User: The target is the SH2 domain of the Caenorhabditis elegans protein soem-1, and the binder is a 78-residue minibinder.

Target: YMEQNMNRVEAEKRLENRNLGDYLLRSRGEGSAALSLRATKGVVHIKIEWNGEKWVIGEGPLFRSISSAISFYRRHPLPIRGADHLVLKNQLKPV

Starting design: SLEGKVEDALEAVSQYRKYLDEESEKKLKIAKTLIKKGELKKALKLLDKIIDKLMKAAGVKIYIEPGDGDDDDEKKNQ

A model of the two together, with the target as the first chain:
Amino acid sequence: YMEQNMNRVEAEKRLENRNLGDYLLRSRGEGSAALSLRATKGVVHIKIEWNGEKWVIGEGPLFRSISSAISFYRRHPLPIRGADHLVLKNQLKPV
Amino acid sequence: SLEGKVEDALEAVSQYRKYLDEESEKKLKIAKTLIKKGELKKALKLLDKIIDKLMKAAGVKIYIEPGDGDDDDEKKNQ
């Protein structure tokens, strides 16, 4: 479930009234995606990058797929600088 | 796939191998044995715990993107 044409303003509106840890995924074109996450101070946006071999979020571990990375962070807090360390909760479905 | 997730987890441990301590090395050996037995879910859970400890030891950070640019992260346009 990845939003193909959503920008961050639309993602912020979708998440503004959601619970902490609720999230969505946005396509950013080749080798890039964004994770939009409801955090304590509001919605934050985090880049998911293809490094030429695997997918990575920030300085975290490498994964074969975005799905694998998301699955990991549904079980383990994201070490987000400047925000609470949150696990991913419910994914907002595309509409 | 579960096999793919286990492969990614093994690679992640290798990425942070310089932060492995004796306890994690022992758990890694157990995880590899579980993989050989085909108990991939158990292996993954153990590898995830190892990875979490390694990430903390390495001081891993994830950064929030500021809101500007062509798409939605383009501070480089300024």

How does the binder sit?

Reply: Its first helix lies against target P61 to R64, and its third meets target F72, R75 and H76. The following loop makes backbone hydrogen bonds with the target and tucks binder I62 among target I46, I57, Y73, L78 and P79. All structures and binding effects here come from computation, not measurement.

User: Quick check on Y to M at position 16, M to Y at 55 and I to F at 62: gain, loss or wash?

Reply: A large predicted loss. Binder M16 loses tyrosine's contacts with target E59 to P61, Y55 keeps only target F72, and F62 leaves the hydrophobic pocket as the pose shifts. No mutation can be blamed alone. The start remains the reference, the best design so far.

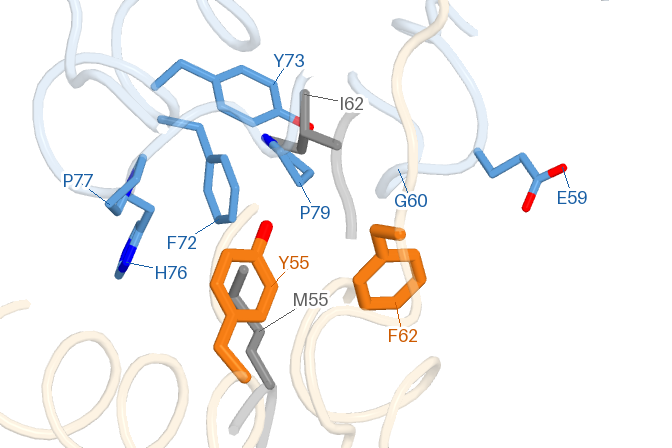
I to F at 62 and M to Y at 55 near target E59, G60 and F72, with old side chains gray, new ones orange and target residues blue. Dashes in these pictures mark polar contacts in a single prediction; the discussion ignores those that don't recur across predictions.

User: What follows from D to S at positions 48 and 52, plus Y to S at 63?

Reply: Decline, as modelled. Binder S48 loses the salt bridge to target R75, and S63 loses tyrosine's packing against target E59 and R81. New hydrogen bonds to target H76 and R81 apparently don't compensate.

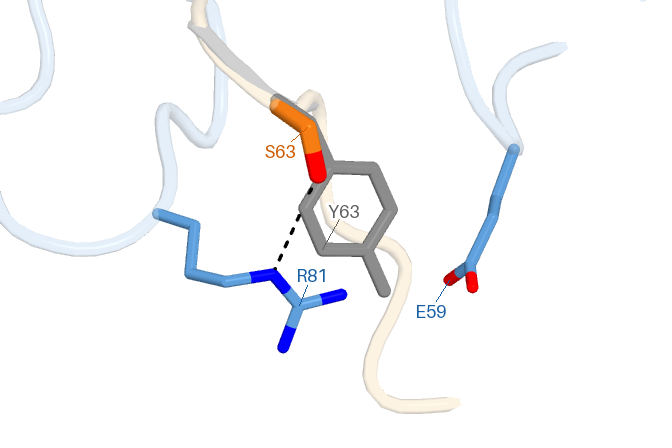
Y to S at 63, beside target E59 and R81.

User: Do D to E at positions 8 and 52 and I to F at 62 help or hurt?

Reply: They hurt predicted binding. Binder E8 trades target K54, F63 and R64 for a hydrogen bond to S68, while binder E52 still only grazes target H76. F62 stays in the pocket, but its loop neighbors lose hydrogen bonds to target E59, perhaps because the ring crowds them.

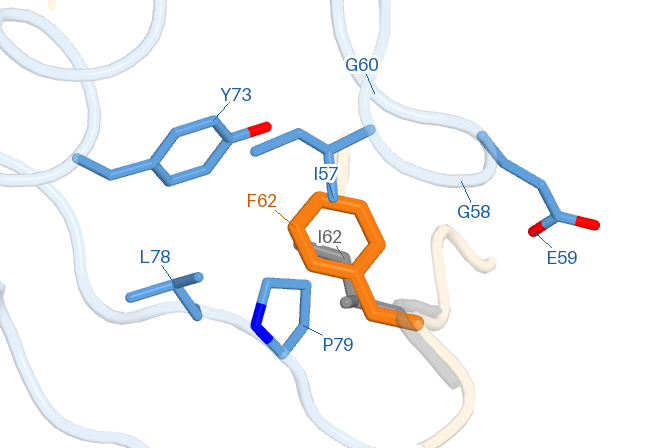
I to F at 62, among target I57, Y73, L78 and P79.

User: Up, down or flat after K to A at position 5?

Reply: Predicted binding is up, and this becomes the reference. The lysine only brushes target S68 and S71, and alanine makes no lasting contact, so the contacts don't explain the gain.

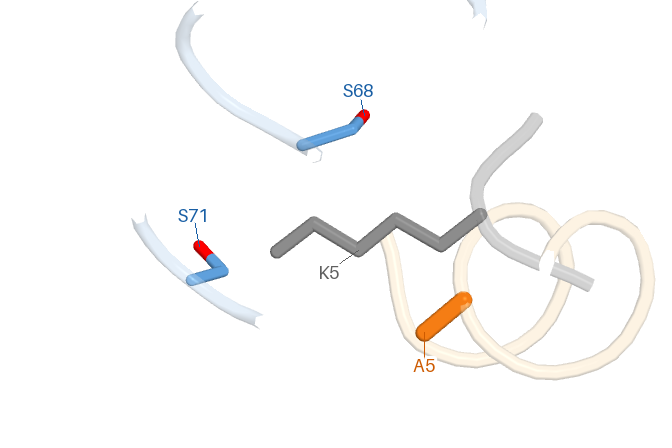
K to A at 5, near target S68 and S71.

User: With E to W at position 11, G to L at 67 and Q to Y at 78, does the design match, exceed or fall short of the reference?

Reply: It is predicted to fall far short. Binder W11 replaces a salt bridge to target K54 with packing, L67 settles against target R28 and H45 to K47, and Y78 hardly engages. The pose shifts and binder Y16 loses its hydrogen bonds, so the added packing may come at the first helix's expense.

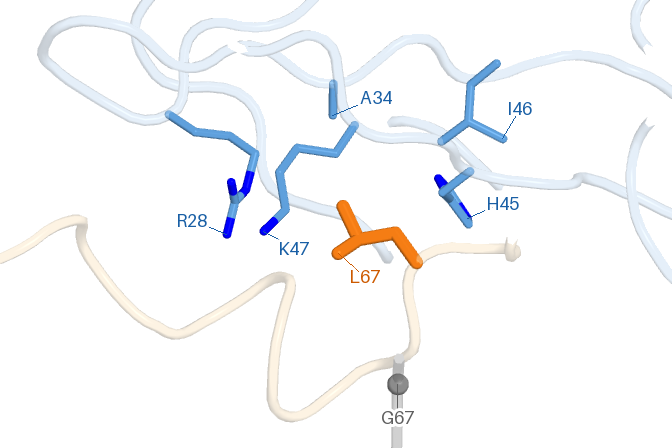
G to L at 67, by target R28, H45, I46 and K47.

User: True or false: Q to E at position 15, I to K at 51 and K to E at 75 weaken binding.

Reply: True, it is predicted to be much weaker, with no reliable placement. In the reference, binder Q15 bonds to the target backbone, I51 rests on target F72, and binder K75 is free. Putting charges at the first two contacts is a plausible cause.

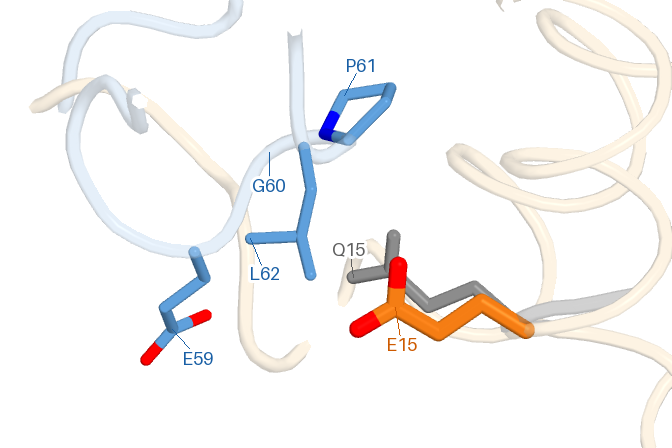
Q to E at 15, overlaid on the reference pose near target E59 to L62.

User: Gain, loss or wash for Y to D at position 16, K to H at 61 and G to I at 67?

Reply: A large computed loss. Binder D16 and H61 both let go of the target's E59 loop, and the pose moves. Binder I67 gains packing on target H45 to K47, seemingly too little to make up for it.

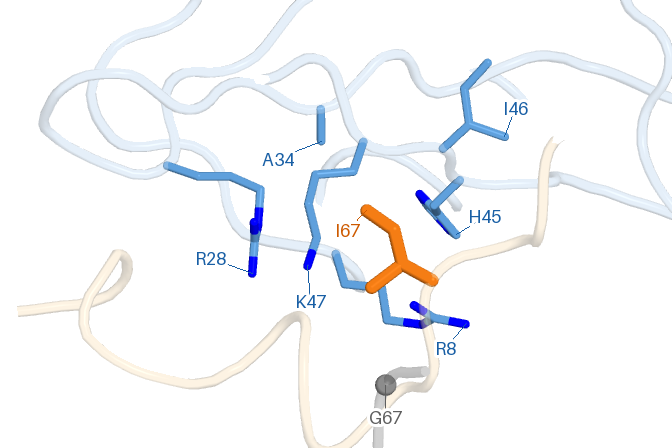
G to I at 67, near target R8, H45, I46 and K47.

User: A verdict on A to Y at position 12, D to Y at 48 and V to K at 60?

Reply: Decline, and a steep one in the prediction. No trustworthy pose emerges. Tyrosine may not fit where the binder's small A12 meets target P61, and binder Y48 cannot keep the salt bridge to target R75. Position 60 also loses a valine that lies against target E59.

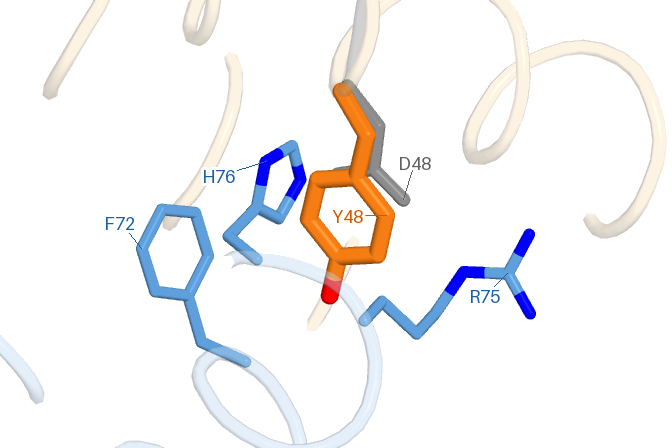
D to Y at 48, with target F72, R75 and H76.

User: Do P to L at position 66, K to M at 75 and Q to F at 78 hurt or help?

Reply: Neither, as modelled. Binder position 66 bonds to target R8 through its backbone, which leucine preserves. The other two stay uninvolved.

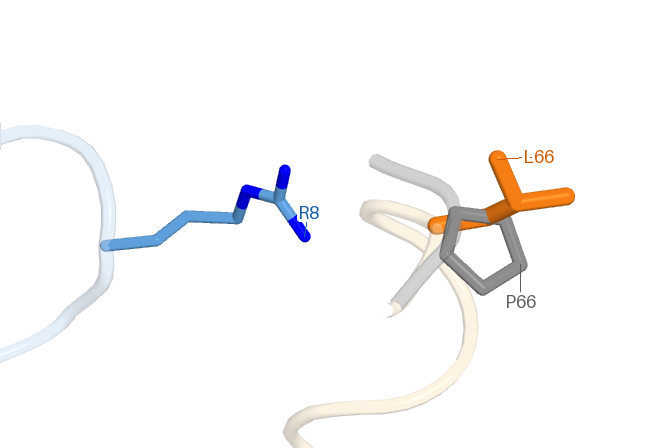
P to L at 66, beside target R8.

User: Is binding up, down or flat with E to D at position 65?

Reply: Flat, by prediction. The shorter acid moves its salt bridge from target R28 to R8 and keeps its backbone pairing with target H45, apparently an even trade.

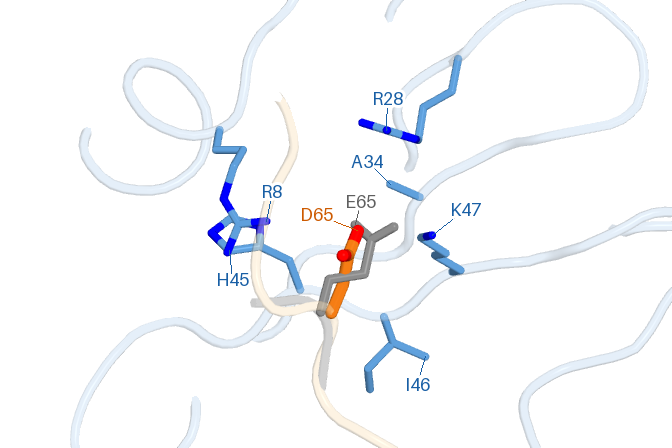
E to D at 65, among target R8, R28, H45 and K47.

User: Does a design with G to R at position 4, D to S at 21 and E to D at 74 match, exceed or trail the reference?

Reply: It exceeds it in predicted binding, and all three mutations carry forward. Binder S21 and D74 make no stable contact, and R4 approaches target R64, a like charge. These contacts don't account for the improvement.

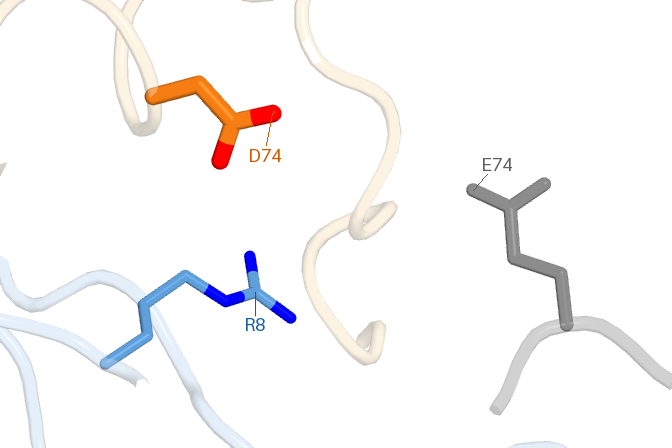
E to D at 74, with target R8.

User: True or false: Y to F at position 16 makes a weaker binder.

Reply: False; predicted binding barely shifts, and the reference stands. Phenylalanine gives up hydrogen bonds to the backbone of target E59 and G60 but lies against G60 and P61. The ring seems to matter more than the hydroxyl.

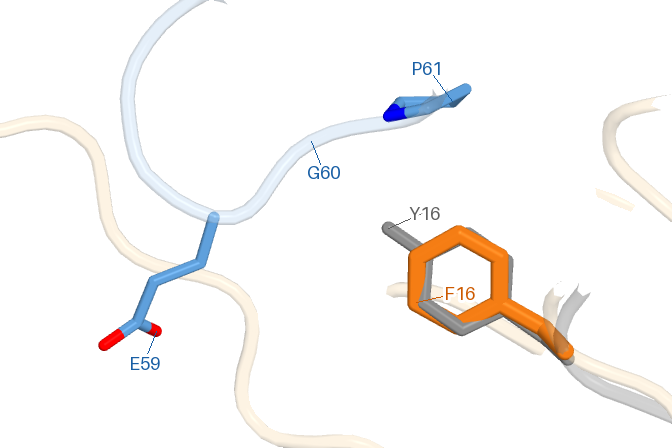
Y to F at 16, beside target E59, G60 and P61.

User: What about I to P at position 51, I to A at 62 and Y to M at 63: gain, loss or wash?

Reply: A heavy predicted loss, leaving no dependable pose. Proline probably disturbs the helix facing target F72 and H76, alanine would underfill the pocket, and methionine lacks the hydroxyl that bonds to target E59. Their effects can't be separated.

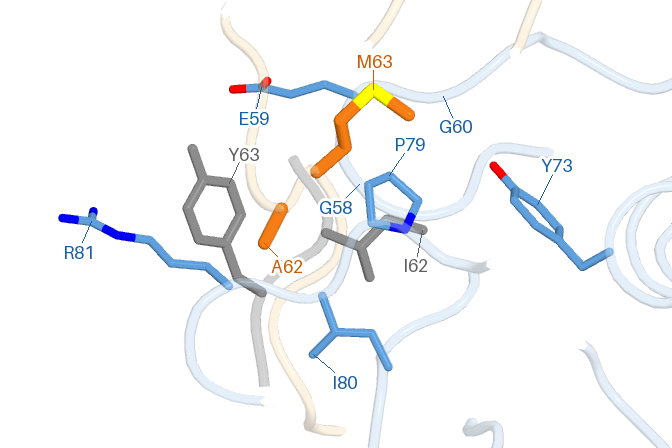
I to A at 62 and Y to M at 63, overlaid on the reference pose near target E59, Y73, P79 and R81.

User: Give a verdict on E to S at position 11, Y to F at 16 and K to T at 27.

Reply: Improvement, as computed, making this the reference. Binder S11 drops the salt bridge to target K54, F16 covers target G60 and P61, and T27 makes no steady contact. Binder Q15 and V60 gain packing on target L62 and P79, respectively. Since F16 alone changes little, the other mutations or the combination presumably matter.

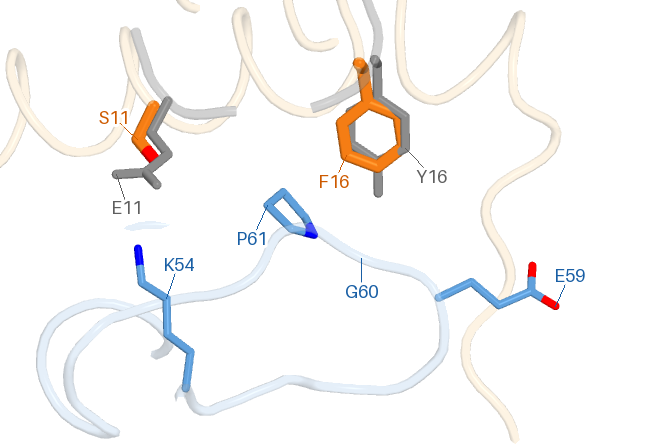
Y to F at 16 and E to S at 11, near target K54, G60 and P61.

User: Do Q to F at position 15, M to L at 55 and E to N at 65 help or hurt?

Reply: They hurt predicted binding badly. Binder F15 loses the hydrogen bond to target L62, L55 loses methionine's packing on target P61, F72 and P79, and N65 loses the salt bridge to target R28. Any of these could contribute.

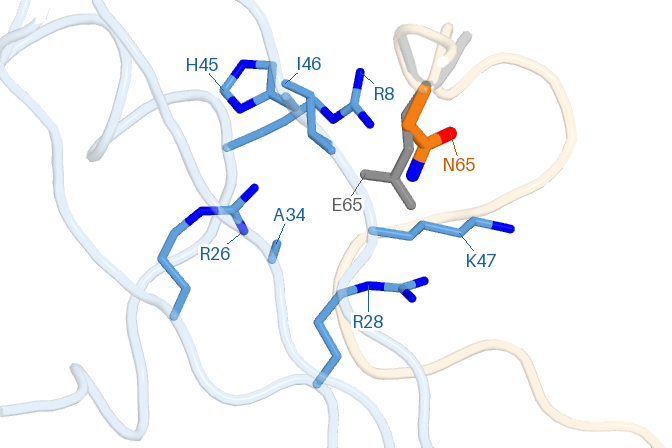
E to N at 65, among target R8, R28, H45 and K47.

User: On this reference, up, down or flat for E to D at position 65?

Reply: Flat again in the prediction, so glutamate stays. Aspartate once more pairs with target R8 instead of R28, suggesting that either acid suits this basic patch.

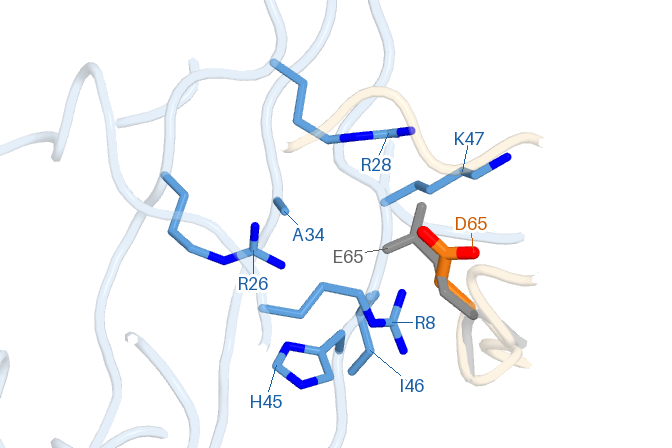
E to D at 65, near target R8, R26, R28 and H45.

User: Which design is best overall?

Reply: The one combining G to R at position 4, K to A at 5, E to S at 11, Y to F at 16, D to S at 21, K to T at 27 and E to D at 74. It is predicted to bind far better than the start, with a confidently modelled interface.

Final design: SLERAVEDALSAVSQFRKYLSEESEKTLKIAKTLIKKGELKKALKLLDKIIDKLMKAAGVKIYIEPGDGDDDDDKKNQ

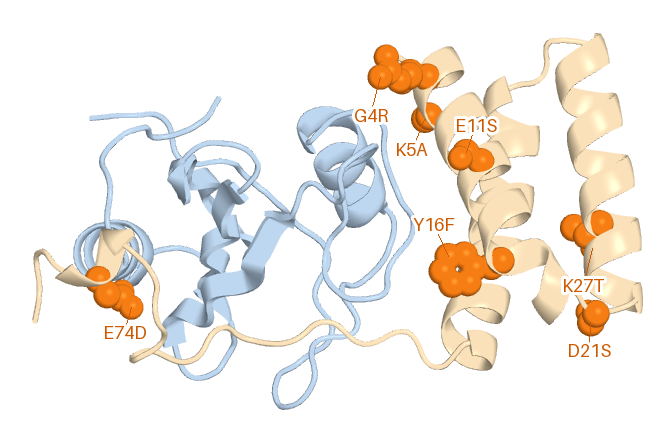
The final complex, with the target pale blue, the binder pale orange and side chains that differ from the start as orange spheres.

User: What does this target want from a binder?

Reply: The predictions favor a loop that pairs with the backbone of target H45, E59, P79 and R81, carrying isoleucine at 62 for the pocket, tyrosine at 63 and either acid at 65. On the first helix, they favor a small residue at 12, glutamine at 15 and an aromatic ring at 16, all around target P61. On the third, they favor aspartate at 48 for target R75, with I51 and M55 covering target F72.

They disfavor resizing 62, replacing methionine at 55, putting charge or proline at 51, and adding bulk at 12 or 67. Most of these preferences are inferred from combined mutations, so each is tentative. The predicted gains come from changes mostly outside the core that leave its packing intact.